# Design review of a minibinder for a halobacterial ASCH domain protein

The binder covers a mixed surface of helix, strand and loop on an ASCH domain-containing protein from Halobacteria, where hydrophobic side chains lie among charged and polar ones. All structures and outcomes here are computed predictions, with no binding measured.

Target: MSESDPADASANDPADLLPNDRVKQAALSGDVTQLHRGNRYGEEGDTFDIDGVTFELTEVTERKLGDMTDEDAKREGSPSLAAYKERMVEAHGGNFEWDDDADVVRHQFARVE

Starting binder: HINFERMTVEQLLYRLFYYFRELRDADSIFFRELAQYVFYAIQELRRRRERGRLSDDQEMVFSFFEDEAKNFFQRFFNQ

In silico complex, binder last:
Amino acid sequence: MSESDPADASANDPADLLPNDRVKQAALSGDVTQLHRGNRYGEEGDTFDIDGVTFELTEVTERKLGDMTDEDAKREGSPSLAAYKERMVEAHGGNFEWDDDADVVRHQFARVE
Amino acid sequence: HINFERMTVEQLLYRLFYYFRELRDADSIFFRELAQYVFYAIQELRRRRERGRLSDDQEMVFSFFEDEAKNFFQRFFNQ
């Protein structure tokens, strides 16, 4: 039993944290400074690059989706939690039900010079 | 009988939401059938993403489902 290896065997790559170009560009501009994913994409201190710019994971927190706040949504590029939820509902065609009990991982990151 | 290729991206995302809710009920007698439906729905959405057919928000929602599927299939294949 090795605590040093379990994350490597099933770990995601920090480079895959940001799933599309829009979010990557928002991270480069400073408009997005965190993202919730359904899995852990790295540990605090891990780095990833966007267009040659290095970012570092500054906090990685396991939480419930219902723990999201307006501030979380703003850090992820939405003007409010309500707007964030509307985006998710619209992406599902209006039949989505927000599940406060869903497990998520908040990844906060900052540009490293 | 389920033809995922005829569904819209919205319908596929809703189907994944529904299938994962059913799978979270650990005692579902349809476990393997639901797992197959998750697999095929994800494969169709991957094809749509490769063809540029997902909006930015749909890509983010799909990425959550890909995360969940990775955890599920790793558990499934390790049993």

Binder helix 3 runs from target Asn20 and Arg22 to the stretch between His36 and Tyr41, while helix 1 lies along target His92 to Asp99. Each round mutates the reference, meaning the best design so far, initially the starting binder.

1. F17Y and D67N come first. Binder Phe17 rests against target Phe96, while Asp67 forms a salt bridge with target Arg37 and hydrogen bonds with Tyr41 and the Gly38 backbone. The predicted effect is to reduce binding sharply. The variant has no reliable placement and is dropped. Losing the charge that pairs with Arg37 is a plausible cause, though F17Y may contribute.

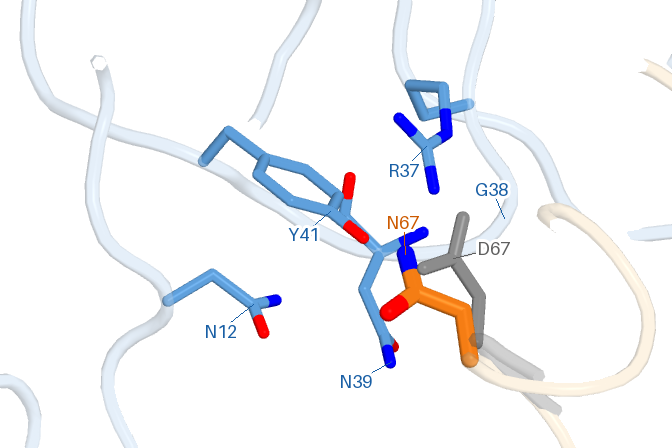
D67N overlaid on the reference pose near target Arg37 and Tyr41, with the old side chain gray, the new one orange and target residues blue. Only one of the repeated predictions is pictured each time, with dashes for its possible hydrogen bonds; only those that persist from model to model count as bonds in the text.

2. V61I enlarges a helix 3 valine touching target Met88, Ala91 and His92, and D67L replaces the aspartate paired with Arg37. Under these mutations, modeled binding is far worse, so the reference stands. No trustworthy complex emerges, perhaps because leucine cannot supply the aspartate's polar bonds.

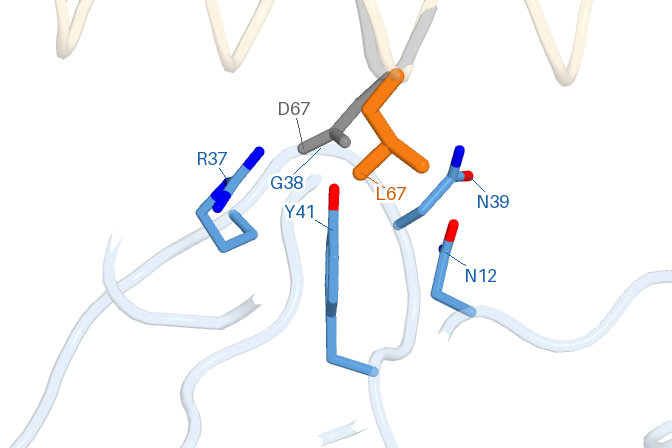
D67L overlaid on the reference pose near target Arg37, Gly38 and Tyr41.

3. Q58N shortens a side chain touching target Ala91, and K70M replaces a hydrogen-bond donor to target Asn12. After both, the binder is expected to hold on much more loosely than the reference, and neither is kept. Its position is too uncertain for contacts to explain why.

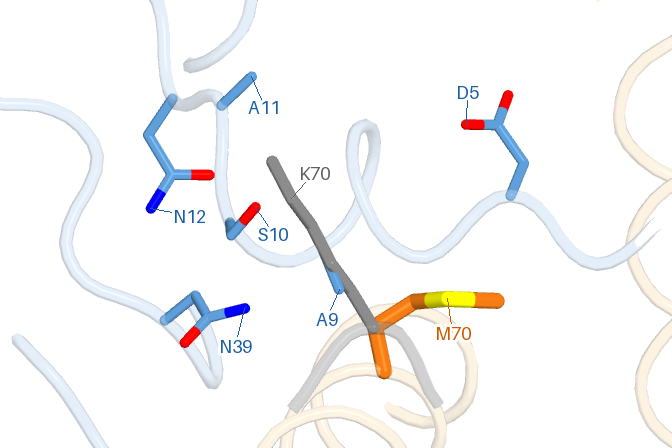
K70M near target Ala9, Ser10 and Asn12.

4. F65M removes a ring lying against target His92, and D67N again neutralizes the partner of Arg37. This variant may well bind far less tightly and is set aside. The model cannot place it confidently, and the resemblance to round 1 casts suspicion on D67N.

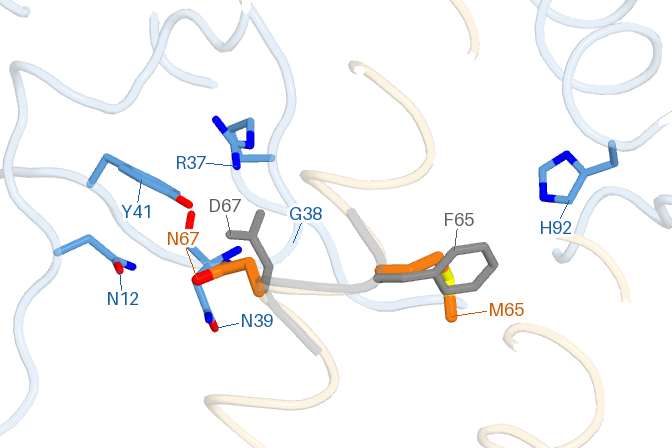
D67N and F65M overlaid on the reference pose near target Arg37, Tyr41 and His92.

5. S63A and Q74R alter helix 3, where Ser63 touches target Pro19 and bonds through its backbone to Arg37, and Gln74 grazes target Ser10. As modeled, the pair appears to enhance binding, and the variant becomes the reference. Ala63 still meets Pro19, though without the backbone bond here, and Arg74 only brushes target Ala9 and Asn39. Alanine may suit both the helix and the nonpolar proline ring.

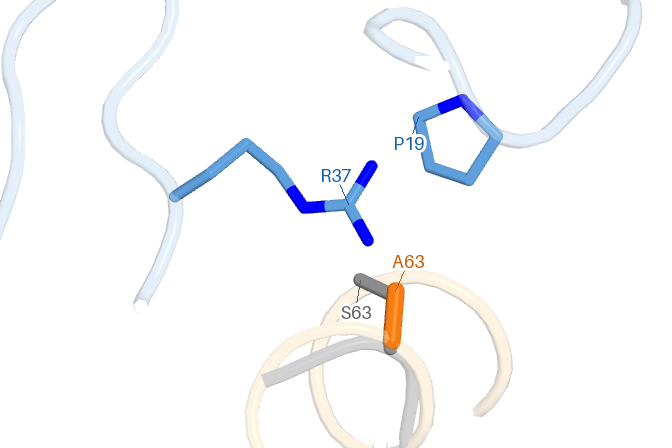
S63A beside target Pro19 and Arg37.

6. Y14Q and R15H alter helix 1, where Tyr14 leans on target Asn95 and Arg15 has no lasting contact. Versus the reference, this variant is predicted to be the stronger binder, and it is carried forward. Gln14 hydrogen-bonds to the target His92 backbone, while His15 stays free. That bond may help, although binder Arg24 loses its salt bridge to target Asp99.

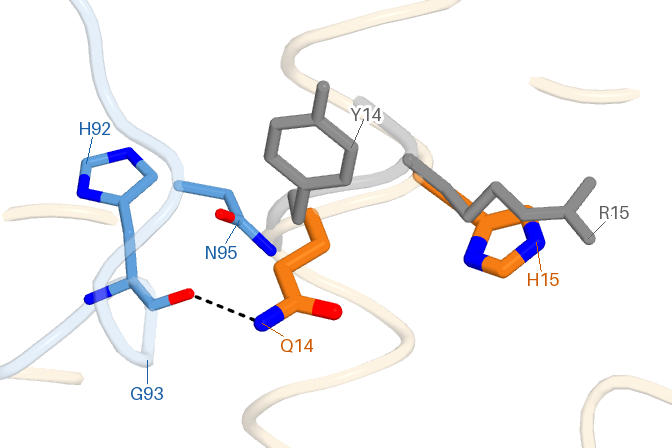
Y14Q and R15H with target His92, Gly93 and Asn95.

7. E59L replaces a glutamate hydrogen-bonded to target Asn20, and K70Q a lysine lying along target Asp8 to Ser10 and bonded to Asn12. Their computed effect is to improve binding, and both are kept. In a shifted pose, Leu59 rests on Asn20 and Gln70 bonds to target Asn12 and Asn39. An amide both donates and accepts hydrogen bonds, which may suit these asparagines. A salt bridge from binder Asp57 to target Arg22 could also help, though the Gln14 bond disappears.

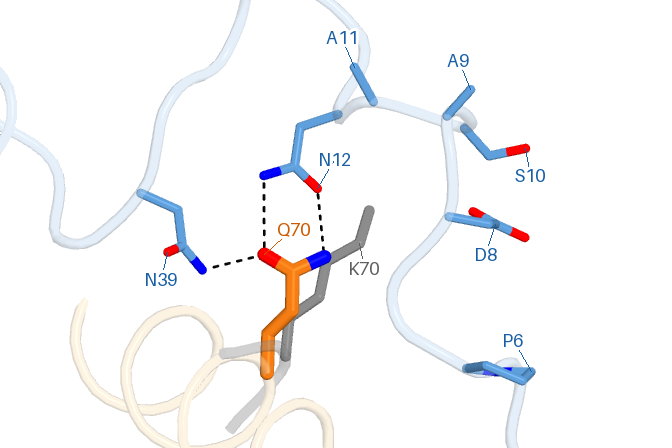
K70Q near target Ser10, Asn12 and Asn39.

8. F64Y adds a hydroxyl to a ring touching target His36, Arg37 and Met88, while R75K changes a residue with no steady partner. Predicted binding is essentially unaffected, and the reference stays. Tyr64 retains only Met88 and Lys75 remains free, so the site seems to tolerate another aromatic ring.

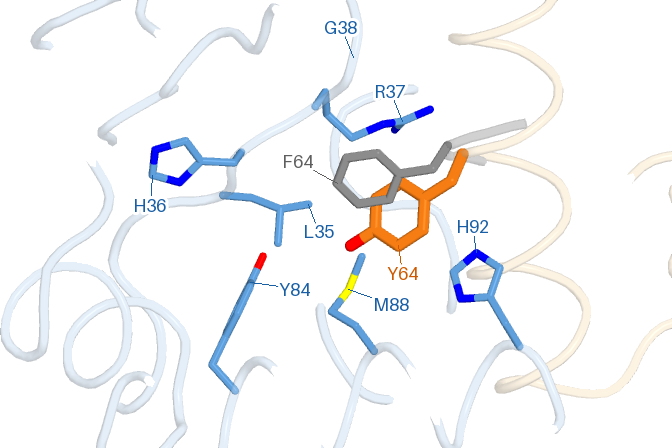
F64Y among target His36, Arg37 and Met88.

9. R24K, F64W and F65Y come together. Binder Arg24 currently lacks a stable contact, Phe64 meets target His36, Arg37 and Met88, and Phe65 meets target His92. After these mutations, the binder is predicted to hold on more tightly and becomes the reference. The pose shifts, with Trp64 touching target His36, Leu65 and Val104, Tyr65 hydrogen-bonding to His92, and Lys24 pairing with target Asp99. The larger ring probably fills hydrophobic space better, but any of the three could drive the gain.

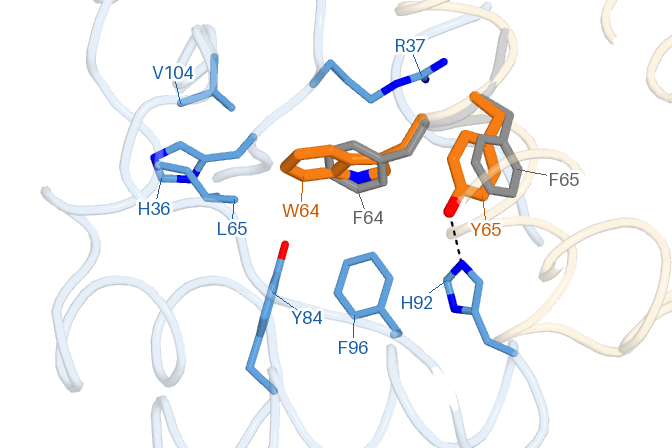
F64W and F65Y among target His36, Leu65, His92 and Val104.

10. S28P, in a binder loop, and R75K, in helix 3, change residues without persistent target contacts. The variant may well bind about as tightly as the reference, which is retained. Neither new residue engages the target, which probably explains the indifference.

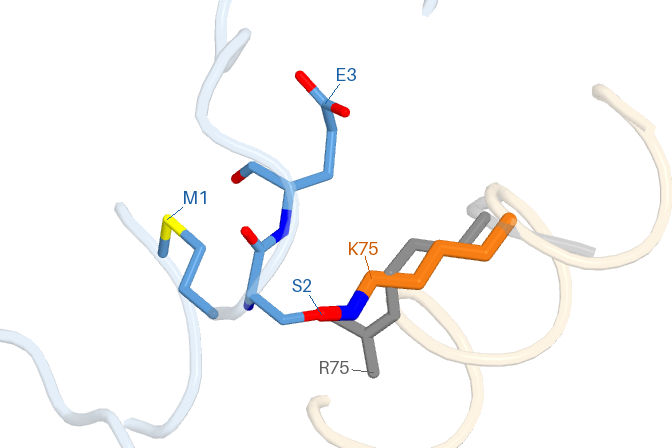
R75K with target Met1, Ser2 and Glu3.

11. D56Q, W64V and Q70H span helix 3. Asp56 touches target Asn20 and Arg22, Trp64 reaches target Leu65 and Val104, and Gln70 bonds to target Asn12 and Asn39. As modeled, the set appears to impair binding severely and is discarded. The binder shifts: Gln56 bonds to the target backbone at Asp21 and Arg22, Val64 meets only target His92, and His70 keeps only Asn39. Valine is plausibly too small to replace the ring.

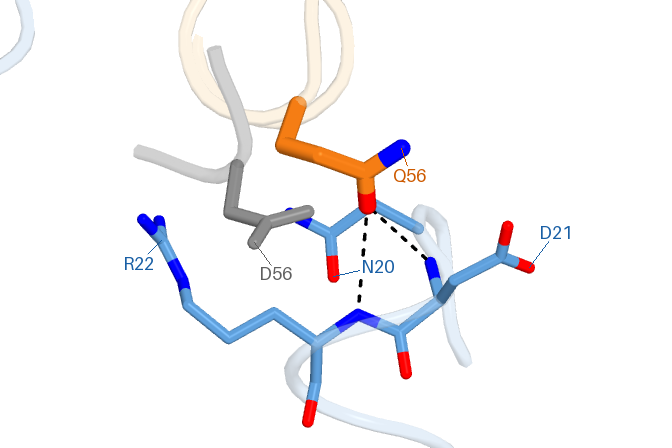
D56Q beside target Asn20, Asp21 and Arg22.

12. D56E lengthens the acid beside target Asn20 and Arg22, and Y65T removes the ring bonded to target His92. This variant is probably the weaker binder and is not kept. The pose moves, Glu56 approaches target Asp21, and Thr65 scarcely reaches His92. Charge repulsion and lost ring packing may both count, as may lost helix 1 contacts.

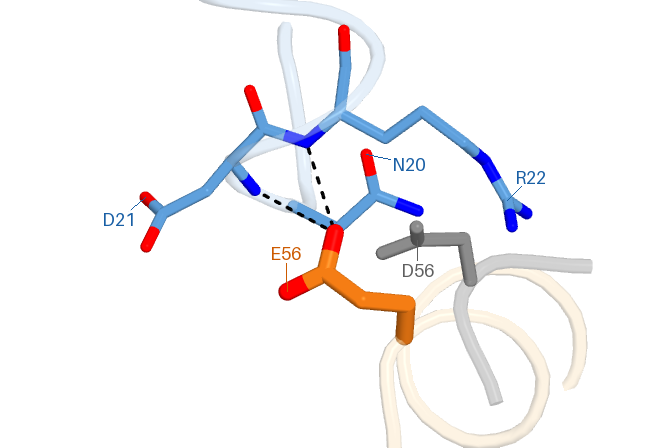
D56E beside target Asn20, Asp21 and Arg22.

13. L59S replaces the leucine against target Asn20, and D67L the aspartate bonded to target Arg37, Gly38 and Tyr41. The predicted effect is to reduce binding greatly, leaving the reference unchanged. As in round 2, no dependable pose results, suggesting that leucine fits this polar site badly.

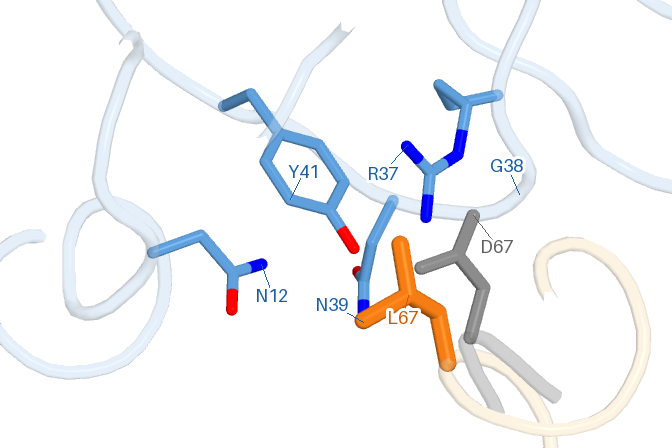
D67L overlaid on the reference pose near target Arg37, Asn39 and Tyr41.

14. A63Y enlarges the alanine on target Pro19, and D67E lengthens the acid paired with target Arg37. Under this pair, computed binding is worse, and neither is adopted. Tyr63 adds target Leu35 and Glu67 keeps the salt bridge, but the binder shifts and its Asp56 leaves target Asn20. The extra bulk may displace helix 3.

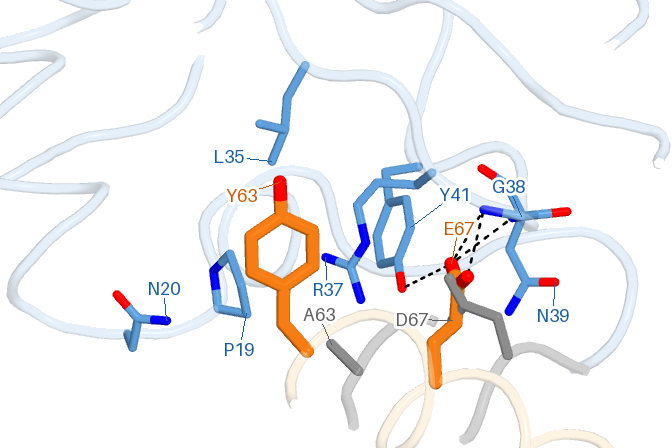
D67E and A63Y near target Pro19, Leu35, Arg37 and Tyr41.

15. L59I reshapes the side chain on target Asn20, and D67Q puts an amide in place of the acid facing target Arg37. The binder is expected to hold on far more loosely than the reference, which stands. Ile59 touches target Pro19 and Asn20. Gln67 bonds to target Asn12 but has no salt bridge, and binder Gln70 loses its hydrogen bonds. The missing charge again looks responsible.

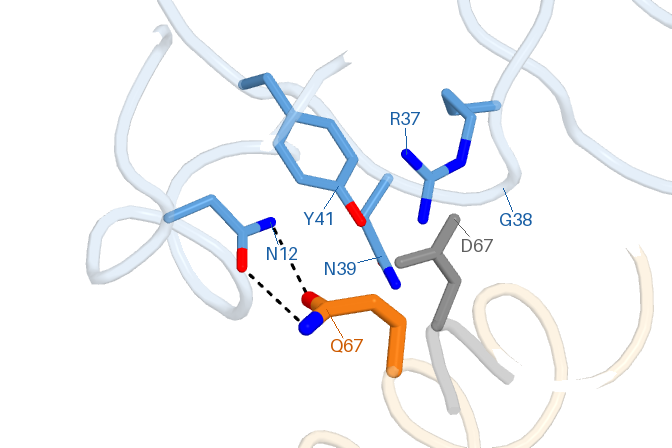
D67Q near target Asn12, Arg37, Asn39 and Tyr41.

16. D67W and Q70H put rings in place of the aspartate paired with target Arg37 and the glutamine linking target Asn12 and Asn39. The variant may well bind much less tightly and is dropped. It finds no convincing pose, plausibly because tryptophan is both uncharged and bulky.

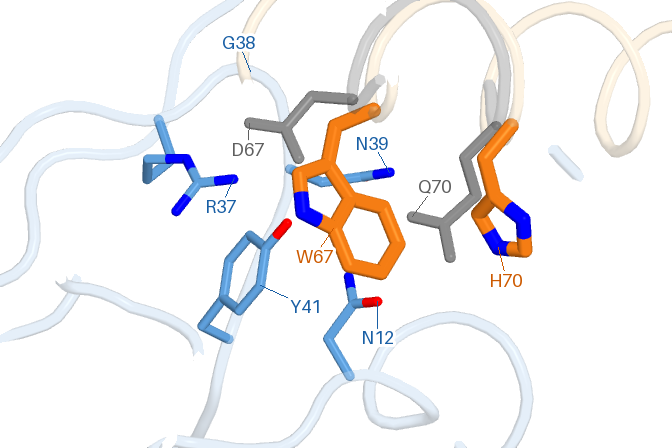
D67W and Q70H overlaid on the reference pose near target Asn12, Arg37 and Asn39.

17. L59T, A63Y and R74S change residues that respectively touch target Asn20, rest on Pro19 and graze Asn39. In the model they appear to impair binding severely, and none is kept. Thr59 makes only glancing contact and Ser74 nothing steady, while Tyr63 bonds to the Pro19 backbone. Weaker packing around Asn20, also seen with A63Y in round 14, may outweigh that bond.

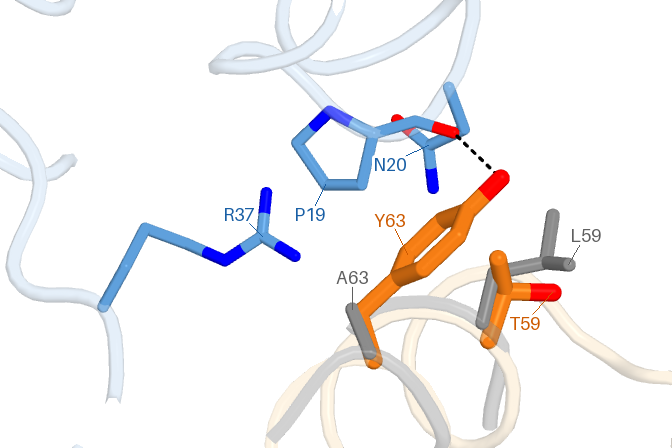
A63Y and L59T beside target Pro19, Asn20 and Arg37.

The best design is the round 9 reference, carrying Y14Q, R15H, R24K, E59L, S63A, F64W, F65Y, K70Q and Q74R. It is predicted to bind far better than the start, with a confidently modeled interface.

Final binder: HINFERMTVEQLLQHLFYYFRELKDADSIFFRELAQYVFYAIQELRRRRERGRLSDDQLMVFAWYEDEAQNFFRRFFNQ

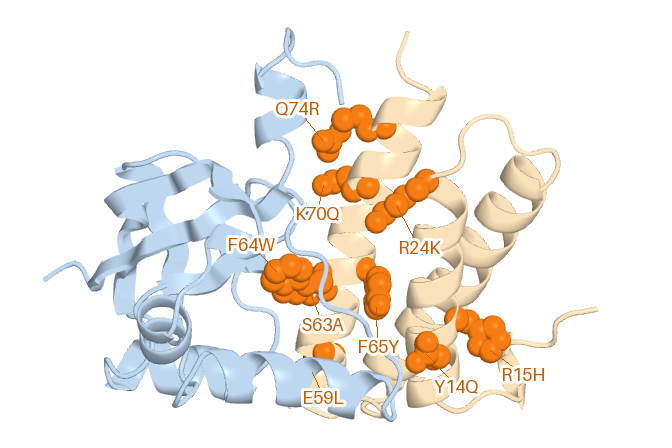
The final complex, with the target pale blue, the binder pale orange and side chains that differ from the start as orange spheres.

Above all, the predictions favor aspartate at binder position 67, facing target Arg37, Gly38 and Tyr41. Every variant with a neutral residue there fares far worse, and the one with glutamate loses less, though each carries another mutation. They also favor aromatic rings at 64 and 65, with tryptophan reaching target Leu65 and Val104 and tyrosine bonding to His92.

Around that center, the preferred binder has a small alanine at 63 against target Pro19, leucine at 59 on Asn20, aspartate at 56 beside Arg22, and glutamine at 70 between Asn12 and Asn39. Helix 1 adds Phe17 against target Phe96, with Arg21 and Lys24 opposite target Glu97 and Asp99. Because mutations come in groups, these preferences are inferences. They argue against neutralizing 67, shrinking 64 or 65, enlarging 63 or lengthening 56, and suggest little gain from the changes tried at 28 and 75.